# Nanobody variants against an arachnid CDGSH iron-binding protein

The target is an iron-binding zinc finger CDGSH type domain-containing protein from Arachnida.

Target sequence: MPGNQEIYLNYLPWATTAIAVGYAIYMTLKTSSEEKKNDKINTKIDLQNSKVVTTCDIEDVGTKSVYCRCWKSSTFPKCDGSHNKHNEETGDNVGPLIIQKK

Starting nanobody, numbered sequentially along the chain: QVQLQESGGGLVQPGGSLRLSCAASGRTDGILFMSWFRQAPGKEREFVAVANWDDDSTFYADSVQGRFTVSRDDAKNTVYLQMNSLKPEDTAVYYCAIERLTDDYYVYKYWGQGTQVTVSA

In silico complex, binder last:
């Protein structure tokens, strides 16, 4: 009759196969979740234009003006506070550009 | 410094409404934005809404757009969050925050202590 050692040897290939299959599934799922990020900074503003350029006359700034640097403001080029959403979701530290007369 | 006090939280049934308040006291000059965040147990804090103090513009998270409304009372340095059509998923501690421009040209963020909102059948 086969001893305990022979029983273990018969099951060892199945155990190693199960581990290998589990690892392969894990690596496949991990790789799929690491989709290549789009490096675009501007995902929202005037995407039909080849280049987004905004100009402001310094005389029109007034006492204080607050401008977007997150590219997600609904009132672009003015800041609407949407950098708060961006930072909370991504861990970023983006804030507006503030121009003021002193 | 600035102190923020939230109020108006409580228990409400699904589909109900609550109105949160956030009152700022102390150094309240230079407020740029007042915003609302929330954190459910075991989850990361998330953005809810923001009001621009200068031009009354507002911005909302997609999950609350059309259901929540931010308003303000300048005389009291207070922002409100009107929450309508509440869902169990809205259950969280709600935090108020402000961004204030100081005389040294830095913008500082200040947080309130939070108020609990619970939506349960």

Every structure and outcome here is computed rather than measured, with each effect drawn from a comparison of predicted interfaces.

## F33I and S57T

After F33I and S57T, the binder is predicted to lose much of its affinity relative to the starting design. F33, in CDR1, lies against the target's C79, G81 and H83, while S57 in CDR2 only grazes D80. The variant has no reliable pose. Losing a flat ring against that loop seems the likelier cause, though the swaps are not separated.

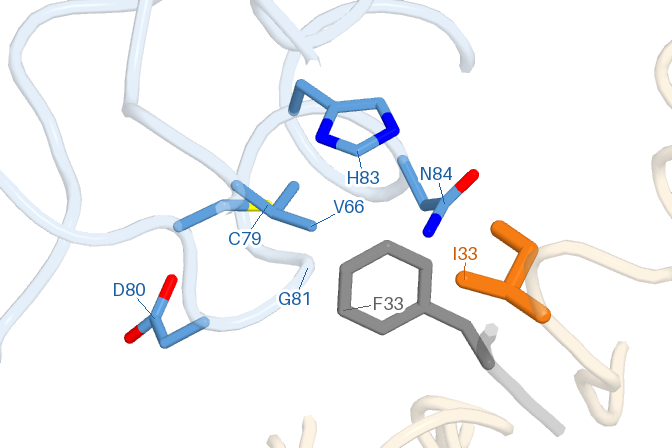
F33I near the target's C79, G81 and H83, with the old side chain gray, the new one orange and target residues blue. Dashes in these pictures mark polar contacts in a single prediction; the description keeps to bonds found in a majority of the models.

## D54S and L101P

If we introduce D54S and L101P, we expect looser binding. D54 in CDR2 forms a salt bridge with the target's K64, and L101 in CDR3 brushes its I98 and Q100. Serine gives up the charge and proline restricts the backbone, but with no trustworthy pose we cannot tell which matters.

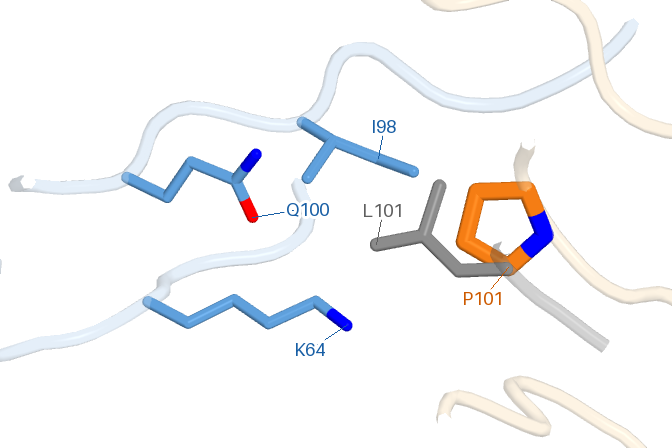
L101P beside the target's K64, I98 and Q100.

## E99Y and Y105F

The E99Y and Y105F swaps, both in CDR3, sharply reduce predicted affinity. E99 hydrogen-bonds to the target's H83 and N84, and Y105 rests on its K102. No convincing complex emerges. Phenylalanine removes only a hydroxyl, so suspicion falls more on the bulky ring that replaces the carboxylate at 99.

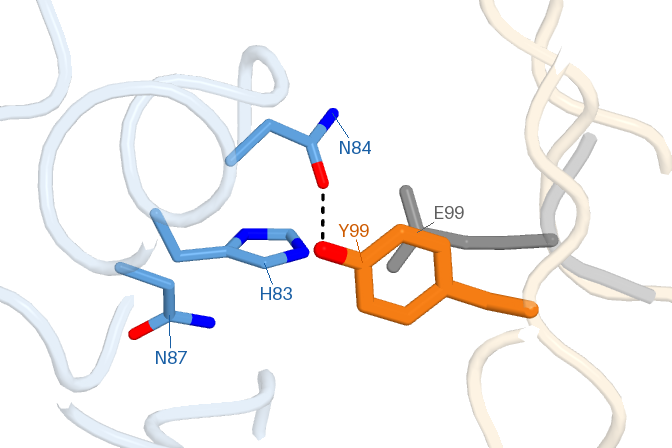
E99Y with the target's H83, N84 and N87.

## Y105N and K109Q

After Y105N and K109Q, the binder shows a predicted gain in affinity. Position 105 trades its packing on the target's K102 for a hydrogen bond to Q100. Nearby in CDR3, K109 had hydrogen-bonded to the target's N84, which Q109 hardly reaches, and the binder's E99 now also packs against H83. Neutral amides may suit this polar surface, though neither swap can claim the credit alone. Both carry forward in the new incumbent.

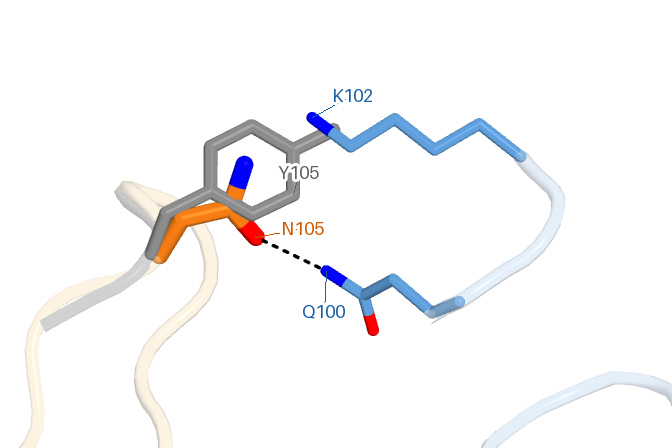
Y105N next to the target's Q100 and K102.

## T58K

If we introduce T58K, modelled binding holds about steady. Neither threonine nor lysine at this CDR2 position makes a lasting contact with the target, so the added charge presumably sits in solvent. The incumbent keeps T58.

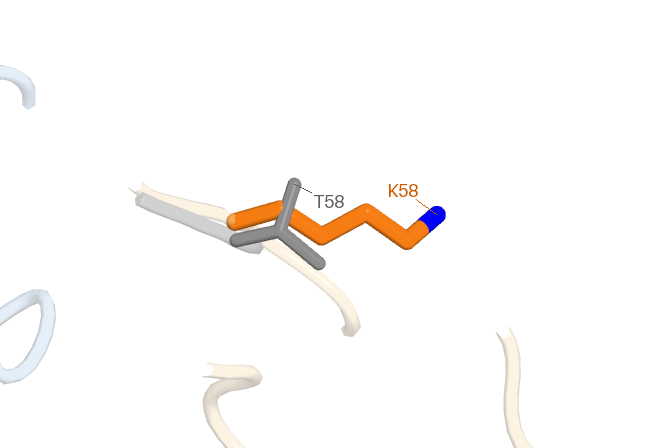
T58K, with no target residue close enough to draw.

## S35R

The S35R swap greatly reduces predicted affinity. S35, at the end of CDR1, only just reaches the target's N84, and the arginine variant finds no dependable pose. A light contact need not mean spare room, and the long, charged side chain probably crowds the start of the target's helix.

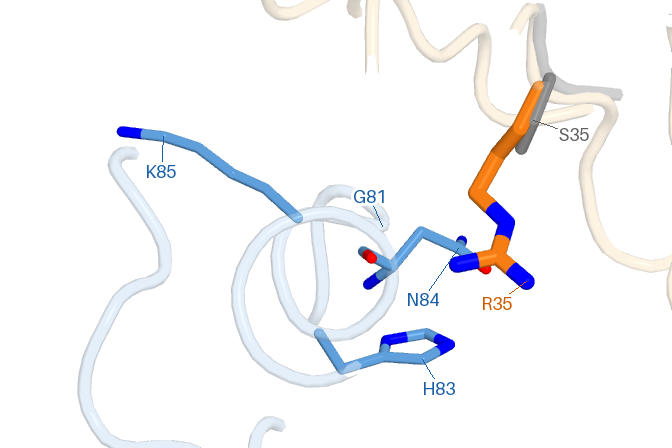
S35R laid onto the earlier design's pose, with the target's G81, H83, N84 and K85.

## F59Q and E99Y

After F59Q and E99Y, predicted affinity falls far below the incumbent's. F59 in CDR2 covers the target's S82 and K85, while E99 both hydrogen-bonds and packs at the H83–N84 site. The variant gives up a broad ring and a hydrogen-bond acceptor together, and cannot be placed reliably. E99Y has now appeared in two poor variants, each time with a partner.

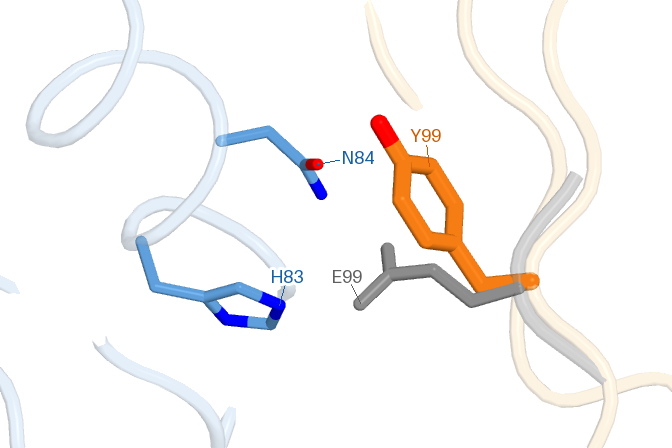
E99Y laid onto the earlier design's pose, beside the target's H83 and N84.

## N52S

If we introduce N52S, we expect tighter binding. N52 in CDR2 hydrogen-bonds to the backbone of the target's C79, whereas serine makes only glancing contact there. Meanwhile the binder's F59 gains packing on the target's D80. My reading is that the smaller side chain lets CDR2 settle against the loop, which outweighs the lost bond. S52 joins the incumbent.

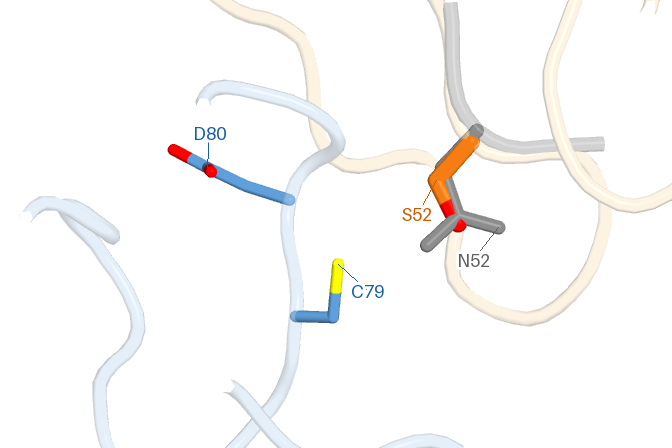
N52S beside the target's C79 and D80.

## D54Q and Y108P

The D54Q and Y108P swaps enhance predicted affinity. Position 54 exchanges its salt bridge with the target's K64 for packing on V66, which glutamine's longer chain can reach. Position 108 in CDR3 has no stable target contact before or after, so any effect of proline is probably on loop shape. The binder's Q109 gains a hydrogen bond to the target's N84, while N105 loses its bonds to Q100 and K102. We cannot divide the gain between the swaps, and both carry forward.

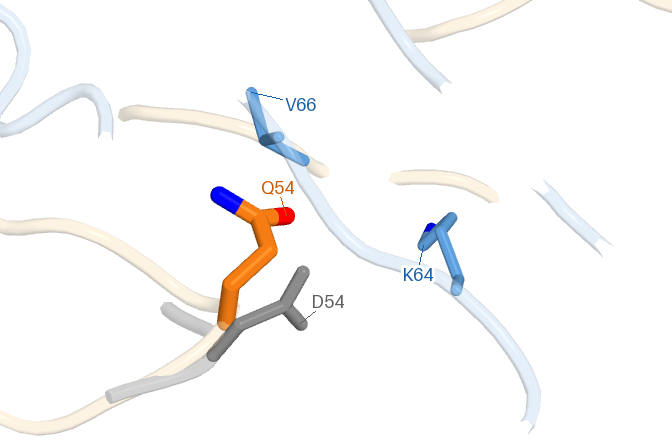
D54Q with the target's K64 and V66.

## F59Y and E99R

After F59Y and E99R, the binder shows a large predicted loss of affinity and no credible pose. F59 now spans the target's D80, S82 and K85, and tyrosine adds a hydroxyl that must be accommodated there. Arginine reverses the charge at 99 and offers donors where the target's H83 and N84 had an acceptor. That is the more drastic change, but either could contribute.

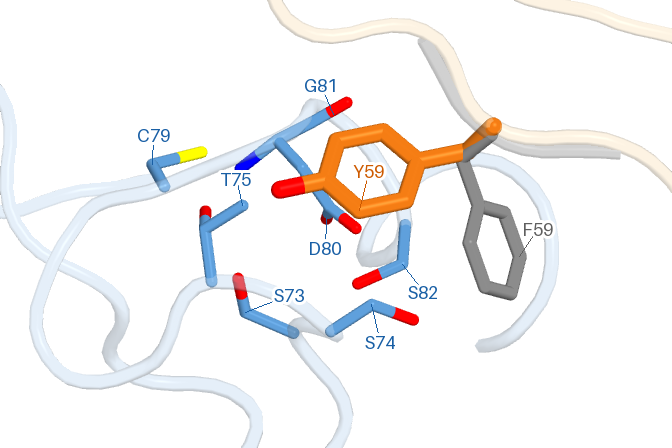
F59Y laid onto the earlier design's pose, with target residues including S74, T75, D80 and S82.

## F33K and Q109L

If we introduce F33K and Q109L, we expect much looser binding. F33 in the incumbent covers the target's C79, D80, G81 and H83, and Q109 hydrogen-bonds to N84. Lysine puts a flexible, charged chain in place of the ring, and leucine's side chain cannot hydrogen-bond. The pose is too uncertain to show which costs more.

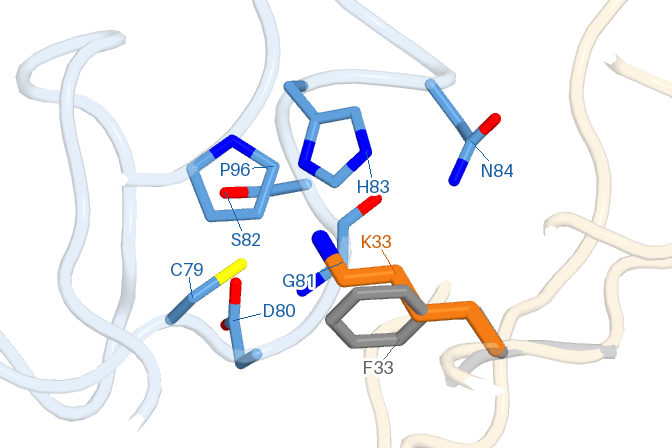
F33K laid onto the earlier design's pose, with the target's C79 through N84 and P96.

## F33L and F59L

The F33L and F59L swaps strongly reduce predicted affinity. L33 retains only the target's G81, and L59 only S82. The binder's L32, R45 and S57 also lose their packing on the target's I98, E88 and D80, respectively. New contacts form, from the binder's S35 to N84, F47 to E88 and D62 to K85, the last a salt bridge, but they do not compensate. Hydrophobicity alone apparently cannot replace the coverage of the two rings.

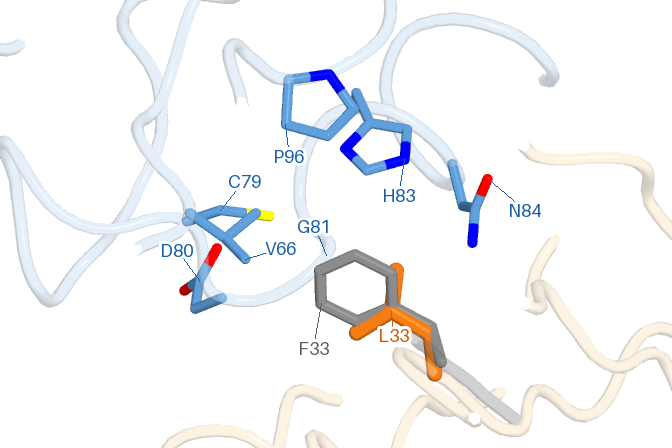
F33L with target residues including C79, D80, G81 and H83.

## F59R and E99D

After F59R and E99D, predicted affinity is far below the incumbent's, with no well-defined complex. Arginine replaces the ring over the target's D80, S82 and K85 with a positive charge in a lysine-rich neighborhood. Aspartate keeps the charge at 99 but may be too short to reach the target's H83 and N84. Both explanations remain conjecture.

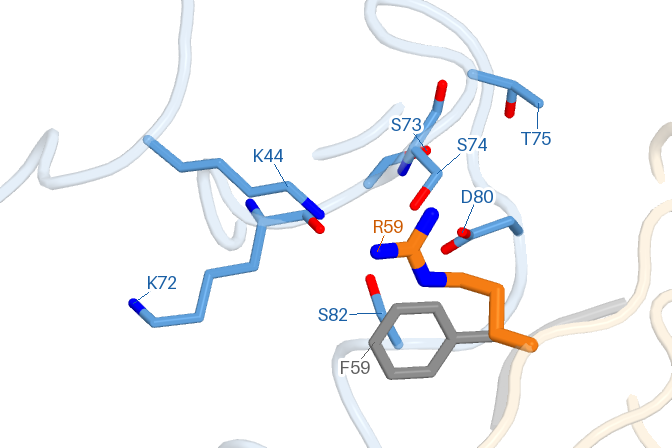
F59R laid onto the earlier design's pose, with target residues including K44, K72, D80 and S82.

## Q54L and S57N

If we introduce Q54L and S57N, modelled binding loosens. L54 still packs on the target's V66, and N57 on D80, as their predecessors do. The one contact lost is elsewhere, between the binder's L32 and the target's I98. That hints at a small shift in seating, but the contacts at the swapped positions do not explain the result.

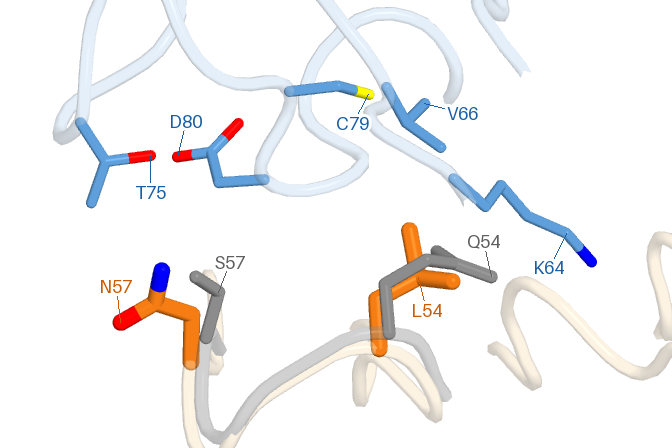
S57N and Q54L with the target's K64, V66, T75, C79 and D80.

## F59T and E99Y

The F59T and E99Y swaps cut predicted affinity sharply and leave the pose unresolved. Threonine is probably too small to span the target's D80, S82 and K85, and tyrosine again removes the carboxylate facing H83 and N84. Either loss could account for the drop.

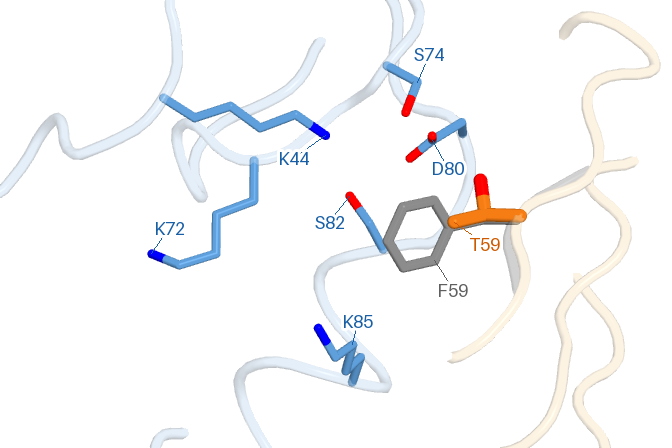
F59T laid onto the earlier design's pose, with target residues including D80, S82 and K85.

## L32I and T58N

After L32I and T58N, the binder shows a large predicted loss of affinity. L32 in CDR1 packs on the target's I98, whereas isoleucine only skims I98 and K64. Position 58 loses a faint contact with the target's D80, and neighboring S57 stops packing there. Branching closer to the backbone may spoil the fit at 32, although T58N could share the blame.

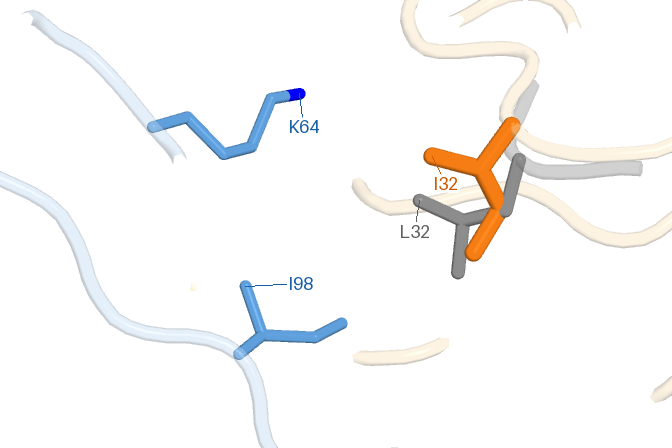
L32I beside the target's K64 and I98.

## F33L

If we introduce F33L alone, we expect much looser binding. Leucine keeps the target's G81 but loses C79, D80 and H83. The binder's L32, S57 and Q109 also lose their contacts with I98, D80 and N84, and a new hydrogen bond from S35 to N84 does not make up for them. This variant isolates position 33 and suggests that its ring seats all three CDRs.

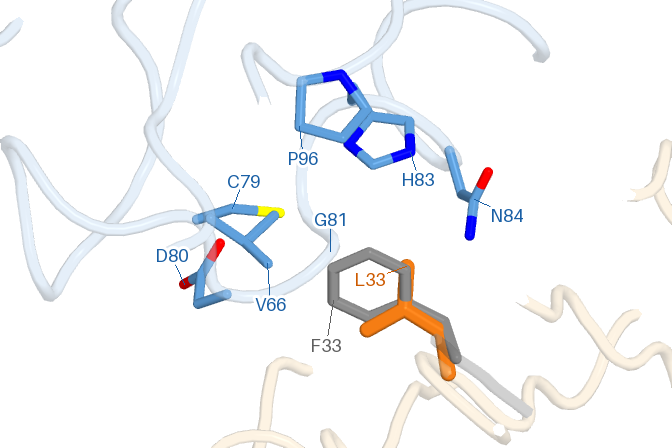
F33L on its own, with target residues including C79, D80, G81 and H83.

## F33L and Q109H

The F33L and Q109H swaps greatly reduce predicted affinity. L33 again holds only the target's G81, and H109 scarcely meets N84. The binder's L32 moves from the target's I98 to V66, Q54 hydrogen-bonds to the V66 backbone and S35 to N84, while E99 loses its bond to H83. F33L alone gives a large drop, so we learn only that histidine does not rescue it.

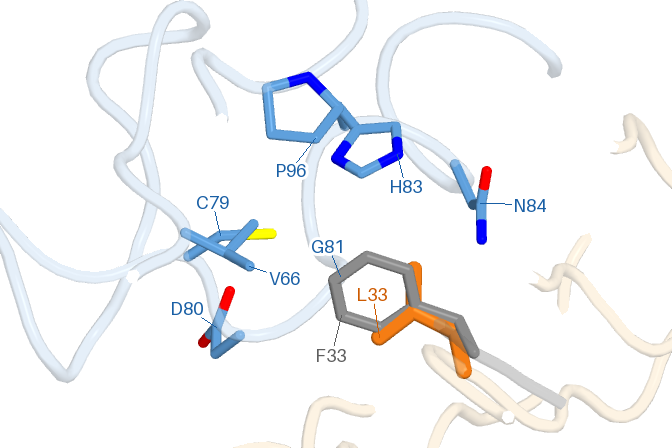
F33L in the variant carrying Q109H, with target residues including V66, G81, H83 and N84.

## F33Y and F59W

After F33Y and F59W, predicted affinity falls far below the incumbent's, and no pose is reliable. Both positions stay aromatic, but one gains a hydroxyl over the target's C79–H83 stretch and the other a larger ring over D80, S82 and K85. At least one site seems intolerant of the added bulk or polarity.

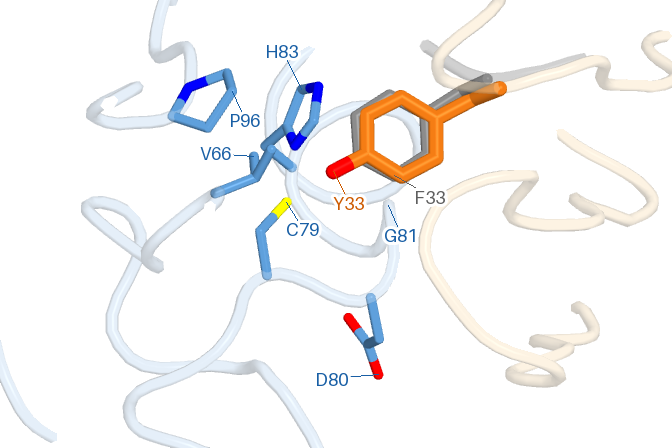
F33Y with the target's V66, C79, D80, G81, H83 and P96.

## The final design and what the target wants

The best design carries N52S, D54Q, Y105N, Y108P and K109Q. It is predicted to bind far better than the start, with moderate confidence in the modelled interface.

Final sequence: QVQLQESGGGLVQPGGSLRLSCAASGRTDGILFMSWFRQAPGKEREFVAVASWQDDSTFYADSVQGRFTVSRDDAKNTVYLQMNSLKPEDTAVYYCAIERLTDDNYVPQYWGQGTQVTVSA

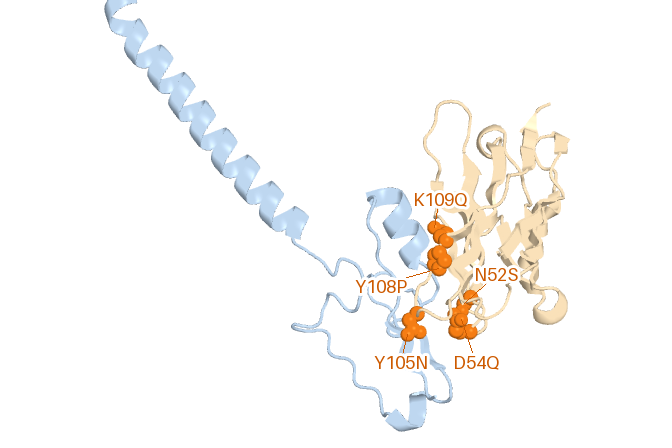
The final complex, with the target pale blue, the binder pale orange and side chains that differ from the start as orange spheres.

The predictions favor a binder centered on the target's C79–K85 stretch, with phenylalanine at binder positions 33 and 59, and V50 and S57 packing alongside. The case for F33 is firmest, since even leucine alone is very costly. The target's H83 and N84 favor polar partners, glutamate at 99 and glutamine at 109. F59 and E99 are only ever changed alongside another position, but every such variant fares far worse.

On one flank, the binder's L32 and L101 pack on the target's I98, and Q54 on V66. On the other, framework residues hold the target's helix: F47 lies on N84 and K85, while F37 and R45 meet E88, the arginine through a salt bridge. These framework positions remain untested.

The predictions also favor small side chains at 35 and 52. N105 and P108 arrive in improved variants, but their individual worth is unknown. Avoid replacing either central phenylalanine, removing or shortening the acid at 99, putting arginine at 35, or making changes that pull L32 off the target's I98. The starting hydrogen bond to the target's C79 and salt bridge to its K64 both appear dispensable, as predicted binding improves in variants that give them up.